# Nanobody design against a RelE/ParE family toxin

The site on this type II toxin-antitoxin system RelE/ParE family toxin from Saprospirales poses a problem of mixed chemistry. Leucine, isoleucine and valine side chains share it with acidic residues, so a binder has to cover nonpolar surface while accommodating carboxylates that are costly to bury unpaired.

Target sequence: MAQTYQVVVTPQAEESLDAIVGYLLETASDAVAERVRAGIIEEIRGLSNMPQRHGLLQGVDNLLITYRRALKWSYRIIFTVEEEDFLVLVIEIDHGKRNPEELKNVLL

Starting nanobody: QVQLQESGGGLVQAGGSLRLSCAASGNTYSTPLMGWYRQAPGKEREFVAAINRRGRTKYADSVKGRFTISRDNAKNTVYLQMNSLKPEDTAVYYCASILFHYWGQGTQVTVSS

Predicted starting complex, target first:
């Protein structure tokens, strides 16, 4: 049976999701905002299975932590896998066209 | 949640050494990446050093060769050994759980001429 990982969302990632949803409430509709929130949450929950199937975060190197990303629509879910603890840490959620150098400046 | 408690700051002469400690208590999943930042009066907080669970490290250029970050995973404690201290190292030093953006209260380091 494949190993199941515990998925933890950091307070920073929760704030990022809330900001995405808030923006959509202002610029689109309640229905769009709710669909986006639900879709991202579903994708995060899916990281409990085979999280390493998702590729490495591109455009960054020489980091102390190996970061991966899962894609849901135009959004990236940035996470790390702590193999010793069977743990997935979701550390950021952003729109996938962000400048890689801006992201590298906040990742270590 | 994790709580971070720094210790070991103080007043030291230029050229001297100090060792800072940061004890982390609470959940253990919040400390895969630990580090130190510092903030001098009137300046932005700046990165000093970081260490992952495997002991790999990264340093700001201004402290390379003088500062050493280390950790004891059994004690959930992170250390910063500061050698060859300069007046420019004077600042409040903050321990951080970097991925979670948790911070300690800070410890003052003052380096006199």
């Amino acid at each position: 049976m494949a190993q199941t990982y515990q998925v933890v969302v950091t307070p920073q990632a929760e704030e990022s999701l809330d900001a995405i949803v808030g923006y959509l409430l202002e610029t689109a509709s309640d229905a769009v905002a709710e669909r986006v929130r639900a879709g991202i949450i579903e994708e995060i929950r899916g990281l409990s299975n085979m999280p390493q199937r998702h590729g490495l975060l591109q455009g960054v190197d020489n980091l102390l932590i190996t970061y991966r990303r899962a894609l849901k629509w135009s959004y990236r879910i940035i996470f790390t896998v702590e193999e010793e603890d069977f743990l997935v840490l979701v550390i950021e959620i952003d729109h996938g066209k962000r400048n890689p150098e801006e992201l590298k400046n906040v990742l270590l | 949640q994790v709580q971070l408690q720094e210790s070991g700051g103080g007043l030291v002469q230029a050229g001297g050494s100090l060792r800072l400690s940061c004890a982390a208590s609470g959940n253990t999943y919040s400390t895969p990446l630990m580090g130190w930042y510092r903030q001098a009066p009137g300046k932005e907080r700046e990165f000093v050093a970081a260490i992952n669970r495997r002991g790999r490290t990264k340093y700001a250029d201004s402290v390379k060769g003088r500062f050493t970050i280390s950790r004891d995973n059994a004690k959930n404690t992170v250390y910063l050994q500061m050698n060859s201290l300069k007046p420019e190292d004077t600042a409040v030093y903050y321990c951080a759980s970097i991925l979670f953006h948790y911070w300690g209260q800070g410890t003052q380091v003052t380096v006199s001429s």

Every structure and outcome described here is computed rather than measured. Numbering is sequential along each chain and follows no antibody scheme. All mutations are in the binder, and each variant is built on and compared with the reference, the best design so far.

At the start, binder Y29, P32 and F100 cover the target's strand residues V8, L87 and L89. Binder L33, F47, K58 and I98 gather around target L108, and binder N52 hydrogen-bonds to the backbone of target L64.

## F100→E

For F100→E, the predicted direction of binding is downward. The CDR3 phenylalanine lies against target V8, T10 and L89, whereas glutamate only grazes P11 and L89. Binder R53 gains salt bridges to target E82, E84 and D85, but these apparently cannot make up for putting a charge on a largely nonpolar patch.

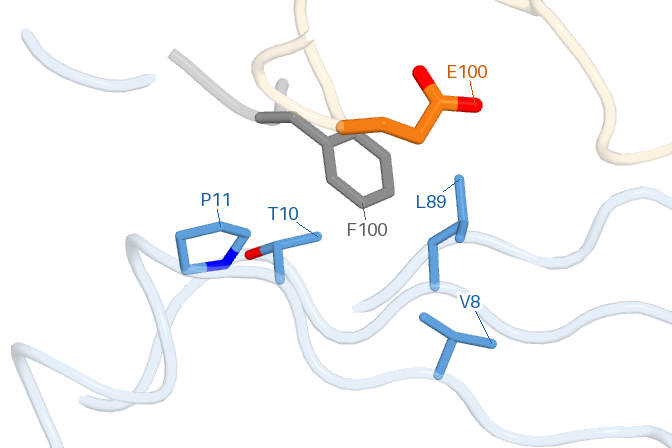
F100→E beside target V8, T10, P11 and L89, with the old side chain gray, the new one orange and target residues blue. Throughout, dashed lines are the polar contacts of just the one model drawn; only those that persist from model to model count as bonds in the text.

## L33→Y and H101→V

Together, L33→Y and H101→V push predicted binding sharply downward. In CDR1, tyrosine keeps target I65 and hydrogen-bonds to E82, but gives up leucine's contacts with L64 and L108. In CDR3, valine loses histidine's contact with target Q12. The hydrogen bond from binder N52 also disappears, and either mutation could be responsible.

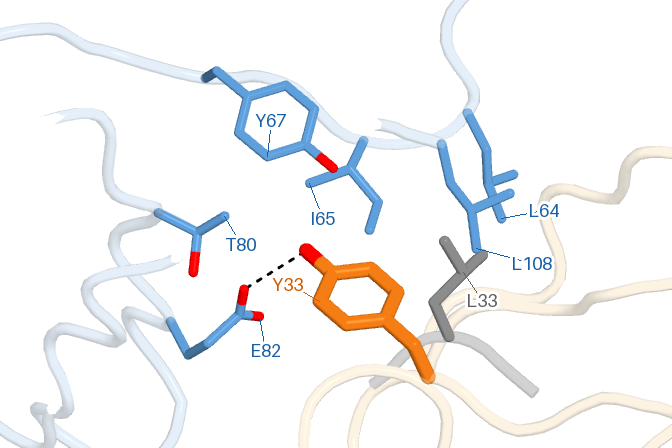
L33→Y with target L64, I65, E82 and L108.

## L99→F

After L99→F, the modelled interface is more stable. The CDR3 leucine touches target Y67 and I91. Phenylalanine keeps both, reaches T10 and L107, and forms a backbone-to-backbone hydrogen bond with Q12. Binder K58 and H101 gain hydrogen bonds to the target's L108 backbone and E15, respectively. The larger ring probably fills this hydrophobic spot better and steadies the loop. This variant becomes the reference.

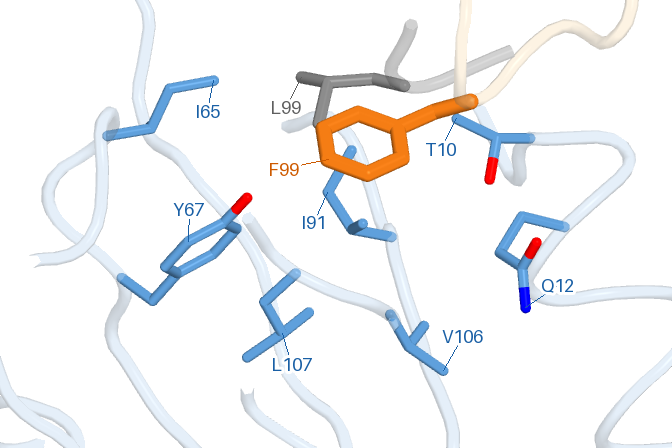
L99→F among target T10, Q12, Y67, I91 and L107.

## N52→W

The N52→W variant is expected to bind far more weakly than the reference. The CDR2 asparagine's hydrogen bond to the target L64 backbone gives way to tryptophan packing on I65 and hydrogen-bonding to E82. The binder shifts, and its Y29 and P32 lose target V8, L87 and L89. In this setting, the bulky indole seems to cost more than it adds.

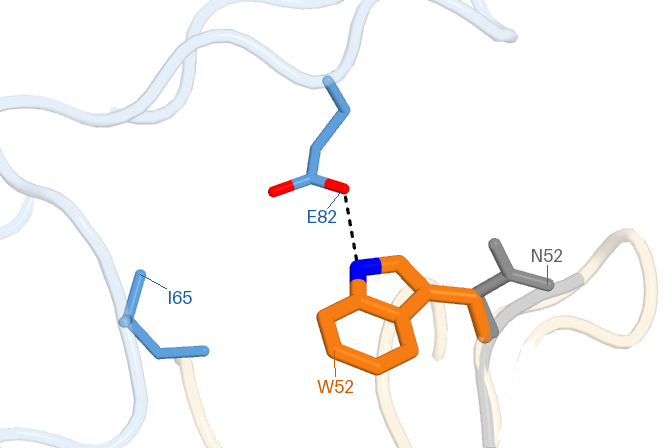
N52→W near target I65 and E82, with the old binder laid onto the new pose.

## F100→L and H101→G

With F100→L and H101→G, computed affinity falls. Leucine rests on target L89 in place of the ring's contacts with T10 and P11. Glycine gives up histidine's packing on target P11 and Q12 and its hydrogen bonds to Q12 and E15. Binder F99 loses its backbone bond to Q12 as well, suggesting a looser CDR3.

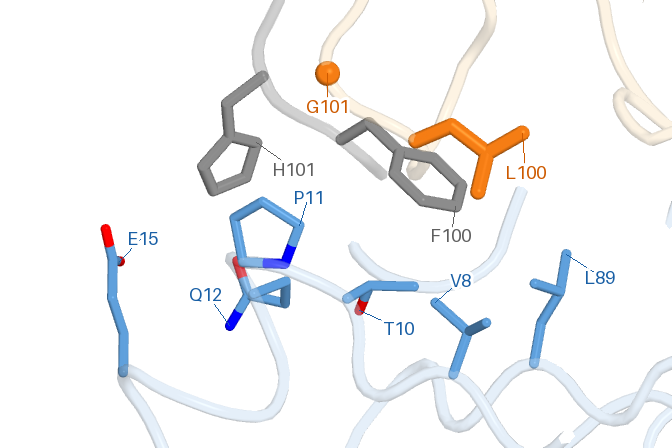
F100→L and H101→G with target T10, P11, Q12, E15 and L89.

## N52→R and R56→Q

For N52→R with R56→Q, the prediction points downward. R52 keeps the hydrogen bond to the target L64 backbone and adds a salt bridge to E82, while Q56, also in CDR2, hardly reaches the L64 that R56 leans on. Binder K58 loses target N62 and L64, and binder L33 loses L108. These losses may outweigh the new charge pair.

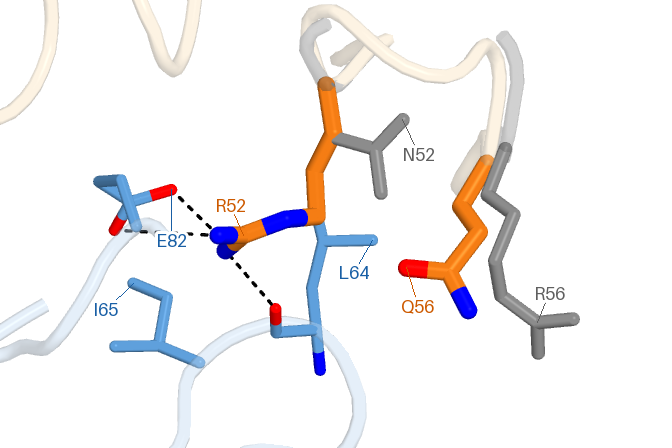
N52→R and R56→Q near target L64, I65 and E82, with the old binder laid onto the new pose.

## N52→G and F99→I

Combining N52→G and F99→I drives predicted binding steeply downward. Glycine loses the hydrogen bond to target L64. Isoleucine keeps target T10 and I91 but loses Y67, L107 and the backbone bond to Q12. Both side chains shrink, plausibly weakening two anchors at once, though their shares cannot be separated.

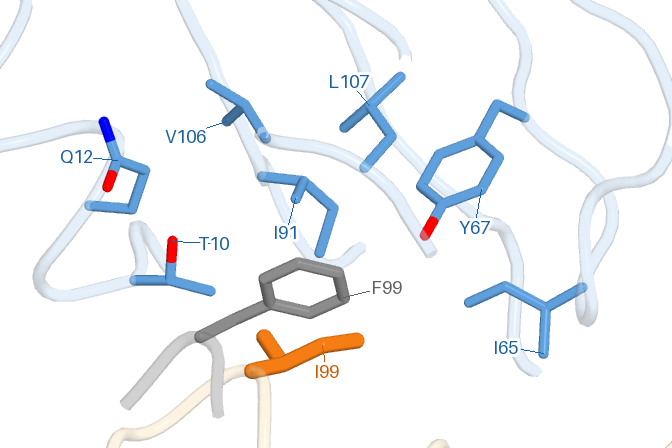
F99→I among target T10, Q12, Y67, I91 and L107.

## H101→G

With H101→G alone, the modelled interface is much less stable. Histidine's contacts with target P11, Q12 and E15 vanish, and binder F99 loses Q12 and L107. In this pose, histidine appears both to supply polar partners and to hold its neighbor in place, which flexible glycine cannot do. The contacts do not explain why the drop is milder when F100→L accompanies it.

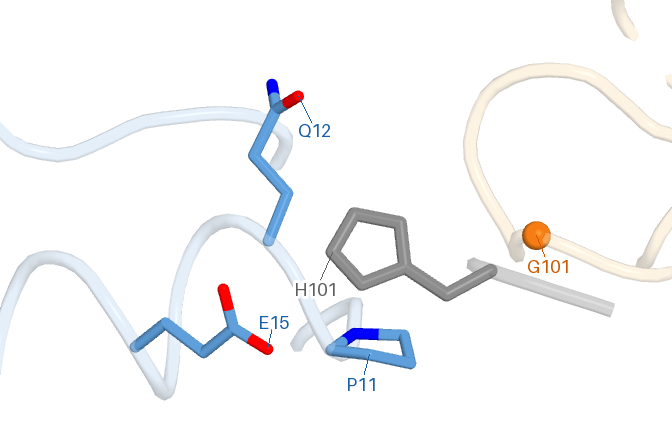
H101→G beside target P11, Q12 and E15.

## K58→D and F99→L

The variant carrying K58→D and F99→L is expected to bind more weakly than the reference. In CDR2, aspartate keeps target L64 but loses lysine's packing on L108 and its hydrogen bonds to the N62 and L108 backbones. Leucine touches only target I65 and I91. Since this reverses the earlier gain at position 99, the aspartate's own effect is unclear.

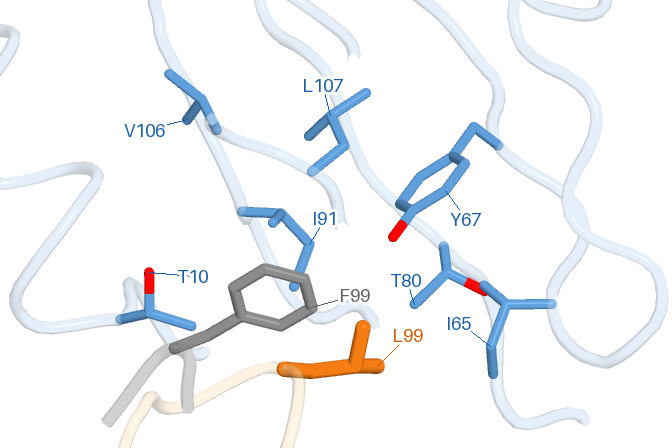
F99→L with target T10, I65, Y67, I91 and L107.

## L33→F and K58→R

When the binder takes L33→F and K58→R, its computed affinity falls. Like tyrosine, phenylalanine at 33 keeps target I65 and trades L64 and L108 for E82, here with L89 too. Arginine retains target L64 but neither of lysine's backbone hydrogen bonds. Binder N52, F99 and H101 also lose hydrogen bonds, so the extra bulk may disturb the surrounding fit.

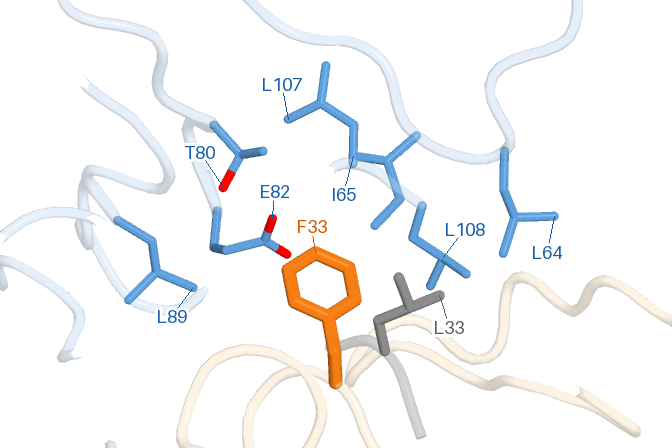
L33→F among target L64, I65, E82, L89 and L108.

## N52→W and K58→L

For N52→W with K58→L, the predicted direction is upward. The binder shifts, and tryptophan now lies across target strand residues T80, E82, L87 and L89. Leucine exchanges lysine's contacts with target N62, L64 and L108 for packing on I65, while framework F47 picks up L64.

Since N52→W alone fares so poorly, K58→L makes the difference in this background, perhaps by releasing lysine's hydrogen bonds so that the indole can settle on the strands. Leucine is not tested without tryptophan, and both pass into the new reference.

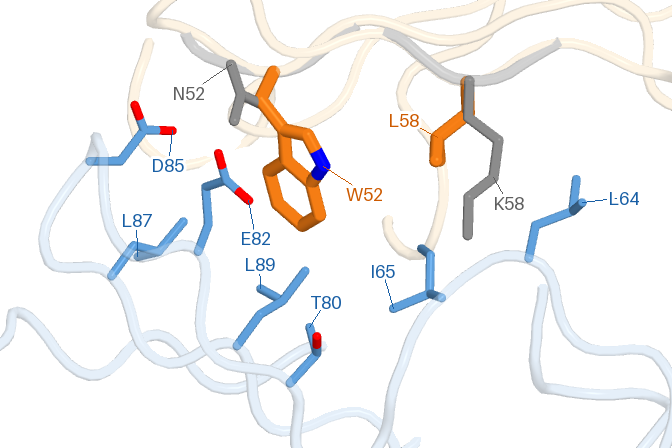
N52→W and K58→L with target I65, T80, E82, L87 and L89, with the old binder laid onto the new pose.

## P32→L and F100→L

The pair P32→L and F100→L sends predicted binding far downward. CDR1's proline sits against target L87, which leucine merely brushes. At 100, contact with target V8, T10, P11 and L89 dwindles to a faint touch on T10. The pose moves and binder W52 loses target T80 and L89. Losing proline's rigidity, the ring's broad face, or both could account for this.

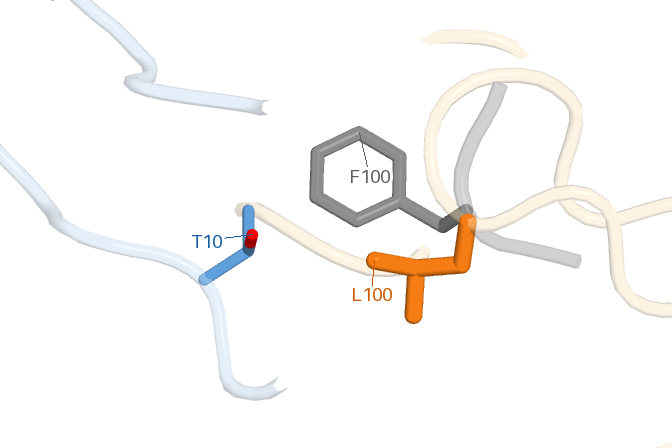
F100→L beside target T10, with the old binder laid onto the new pose.

## Y59→V and I98→W

After Y59→V and I98→W, the modelled interface is far less stable. In the reference, CDR2's Y59 scarcely meets target L64, and CDR3's I98 packs against L108. The variant cannot be placed with confidence, so there are no new contacts to explain the result. Crowding by tryptophan is only a guess.

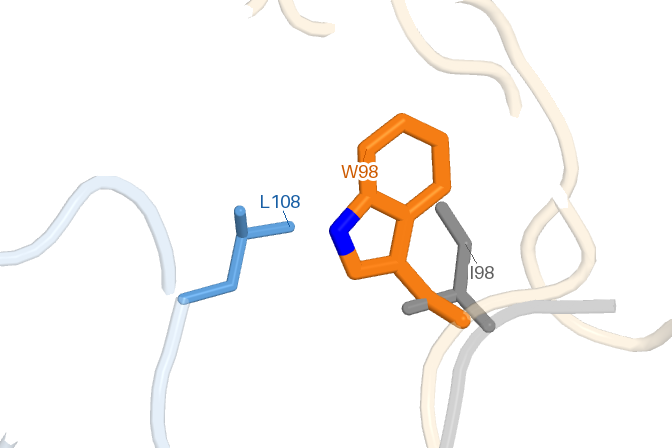
I98→W with target L108.

## P32→E and L33→G

The variant with P32→E and L33→G is expected to bind more weakly than the reference. Glutamate keeps target L87 and reaches L89, but brings its negative charge close to E82 and D85, where repulsion is likely. Glycine removes leucine's light contact with target I65 and L108. Binder W52 also slips off target T80 and L89 toward I65.

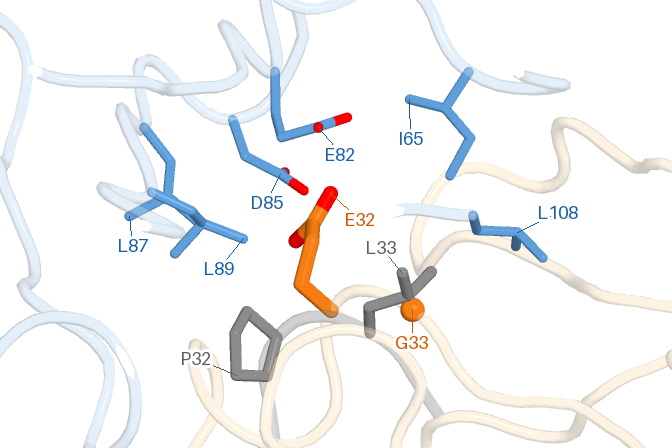
P32→E and L33→G with target I65, E82, D85, L87, L89 and L108.

## W52→R

With W52→R, computed affinity falls. Arginine again hydrogen-bonds to the target L64 backbone and forms a salt bridge with E82, but tryptophan's contacts with T80, L87 and L89 are gone and the pose shifts. A charge pair seems a poor exchange for a well-seated indole.

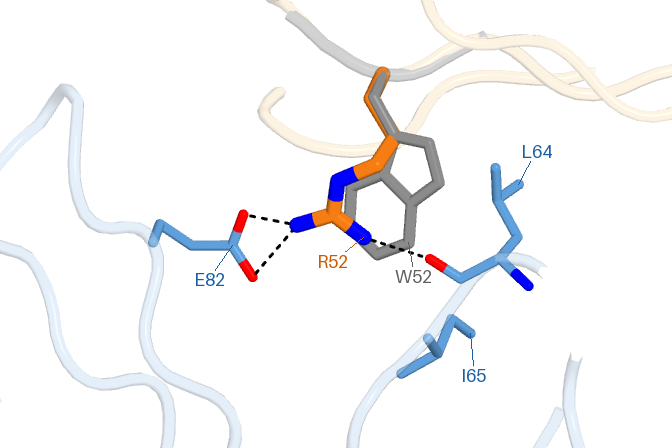
W52→R near target L64, I65 and E82, with the old binder laid onto the new pose.

## W52→H and F100→S

For W52→H with F100→S, the prediction points steeply downward. Histidine only skims target E82, and serine keeps just P11 of the phenylalanine's partners. Both positions let go of target L89, as does binder F99. Smaller, more polar side chains probably leave too much of the strands uncovered.

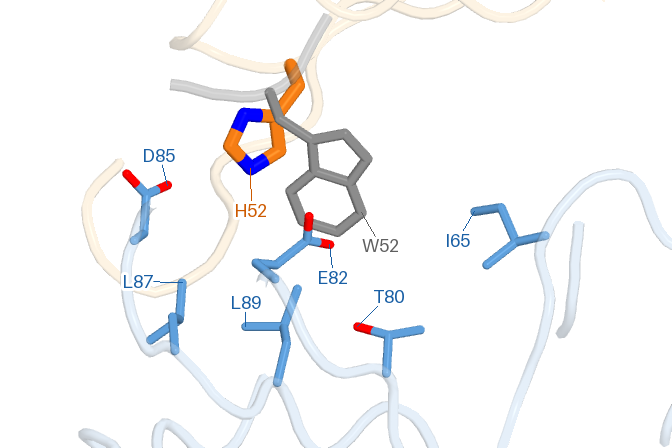
W52→H with target T80, E82, L87 and L89.

## Y29→D and R54→A

Together, Y29→D and R54→A push predicted binding upward. CDR1's tyrosine by now only grazes target Q6 and V8, and aspartate makes no lasting contact. In CDR2, alanine keeps the packing on target E84 and the hydrogen bond from its own backbone to D85, while losing arginine's packing on D85 and its bond to the E84 backbone. The contacts do not explain the gain, and neither mutation can be credited alone. Both enter the reference.

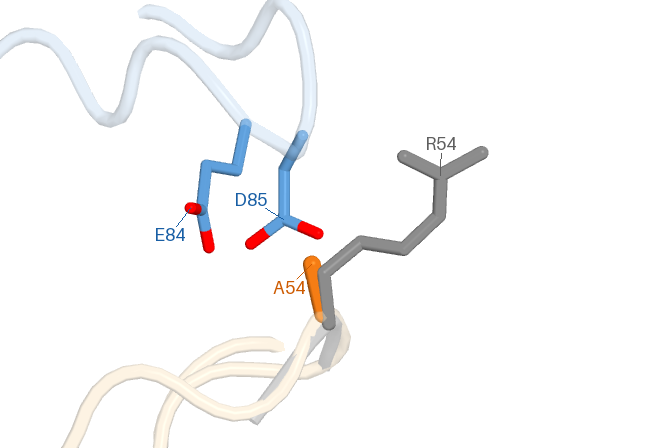
R54→A beside target E84 and D85.

## L33→G

After L33→G, the modelled interface is much less stable. Leucine only lightly touches target I65 and L108, yet without it the pose shifts and binder W52 loses target T80, L87 and L89. W52 also slips in the earlier variant containing this glycine, which suggests that L33 supports the tryptophan's placement.

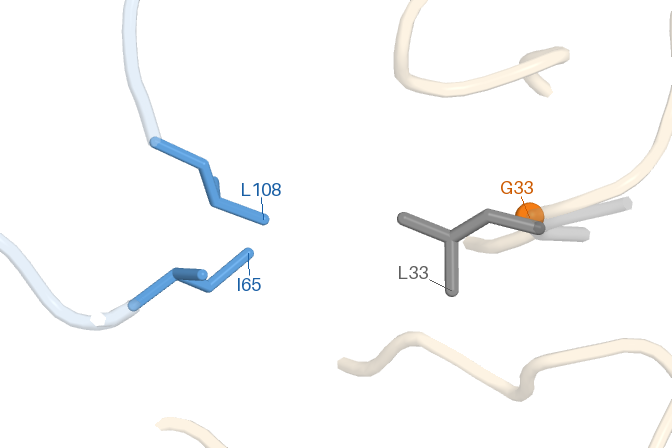
L33→G with target I65 and L108.

## The resulting design

The best design carries Y29→D, N52→W, R54→A, K58→L and L99→F. It is predicted to bind far better than the starting nanobody, and its interface is modelled with confidence.

Final nanobody: QVQLQESGGGLVQAGGSLRLSCAASGNTDSTPLMGWYRQAPGKEREFVAAIWRAGRTLYADSVKGRFTISRDNAKNTVYLQMNSLKPEDTAVYYCASIFFHYWGQGTQVTVSS

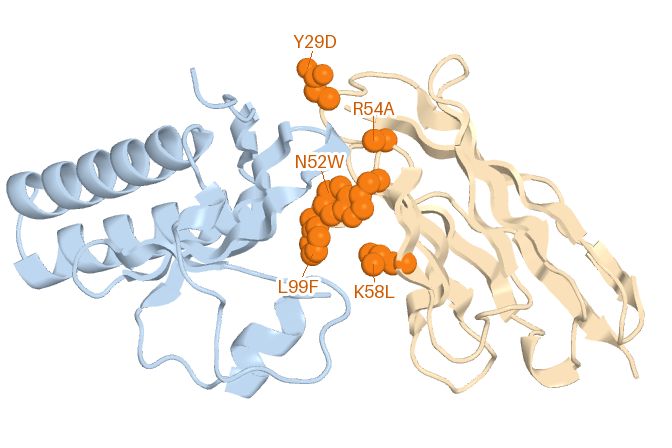
The whole final complex, with the target pale blue, the binder pale orange and side chains that differ from the start as orange spheres.

## What this target wants from a binder

The predictions favor broad aromatic cover of the target's strands. Binder F99 lies on target T10, I65, L89, I91 and L108, and binder F100 on V8, T10, P11 and L89. Binder W52 spans target T80, E82, L87 and L89, but is favored only alongside L58, which meets target I65. Binder P32 covers target L87, while F47 and I98 hold target L108.

At the acidic edge, the predictions favor a compact A54 against target E84, backbone hydrogen bonds from binder positions 53 and 54 to target D85, and a salt bridge from binder R56 to target E82. Extra salt bridges do not compensate for lost packing in these variants.

The predictions also favor keeping binder L33 and H101, although neither is a main contact in the final model. They argue against glycine at either position and against smaller or charged replacements for the three aromatics. With less certainty, because these come only in pairs, they also disfavor an aromatic at 33, an acid at 32 and tryptophan at 98.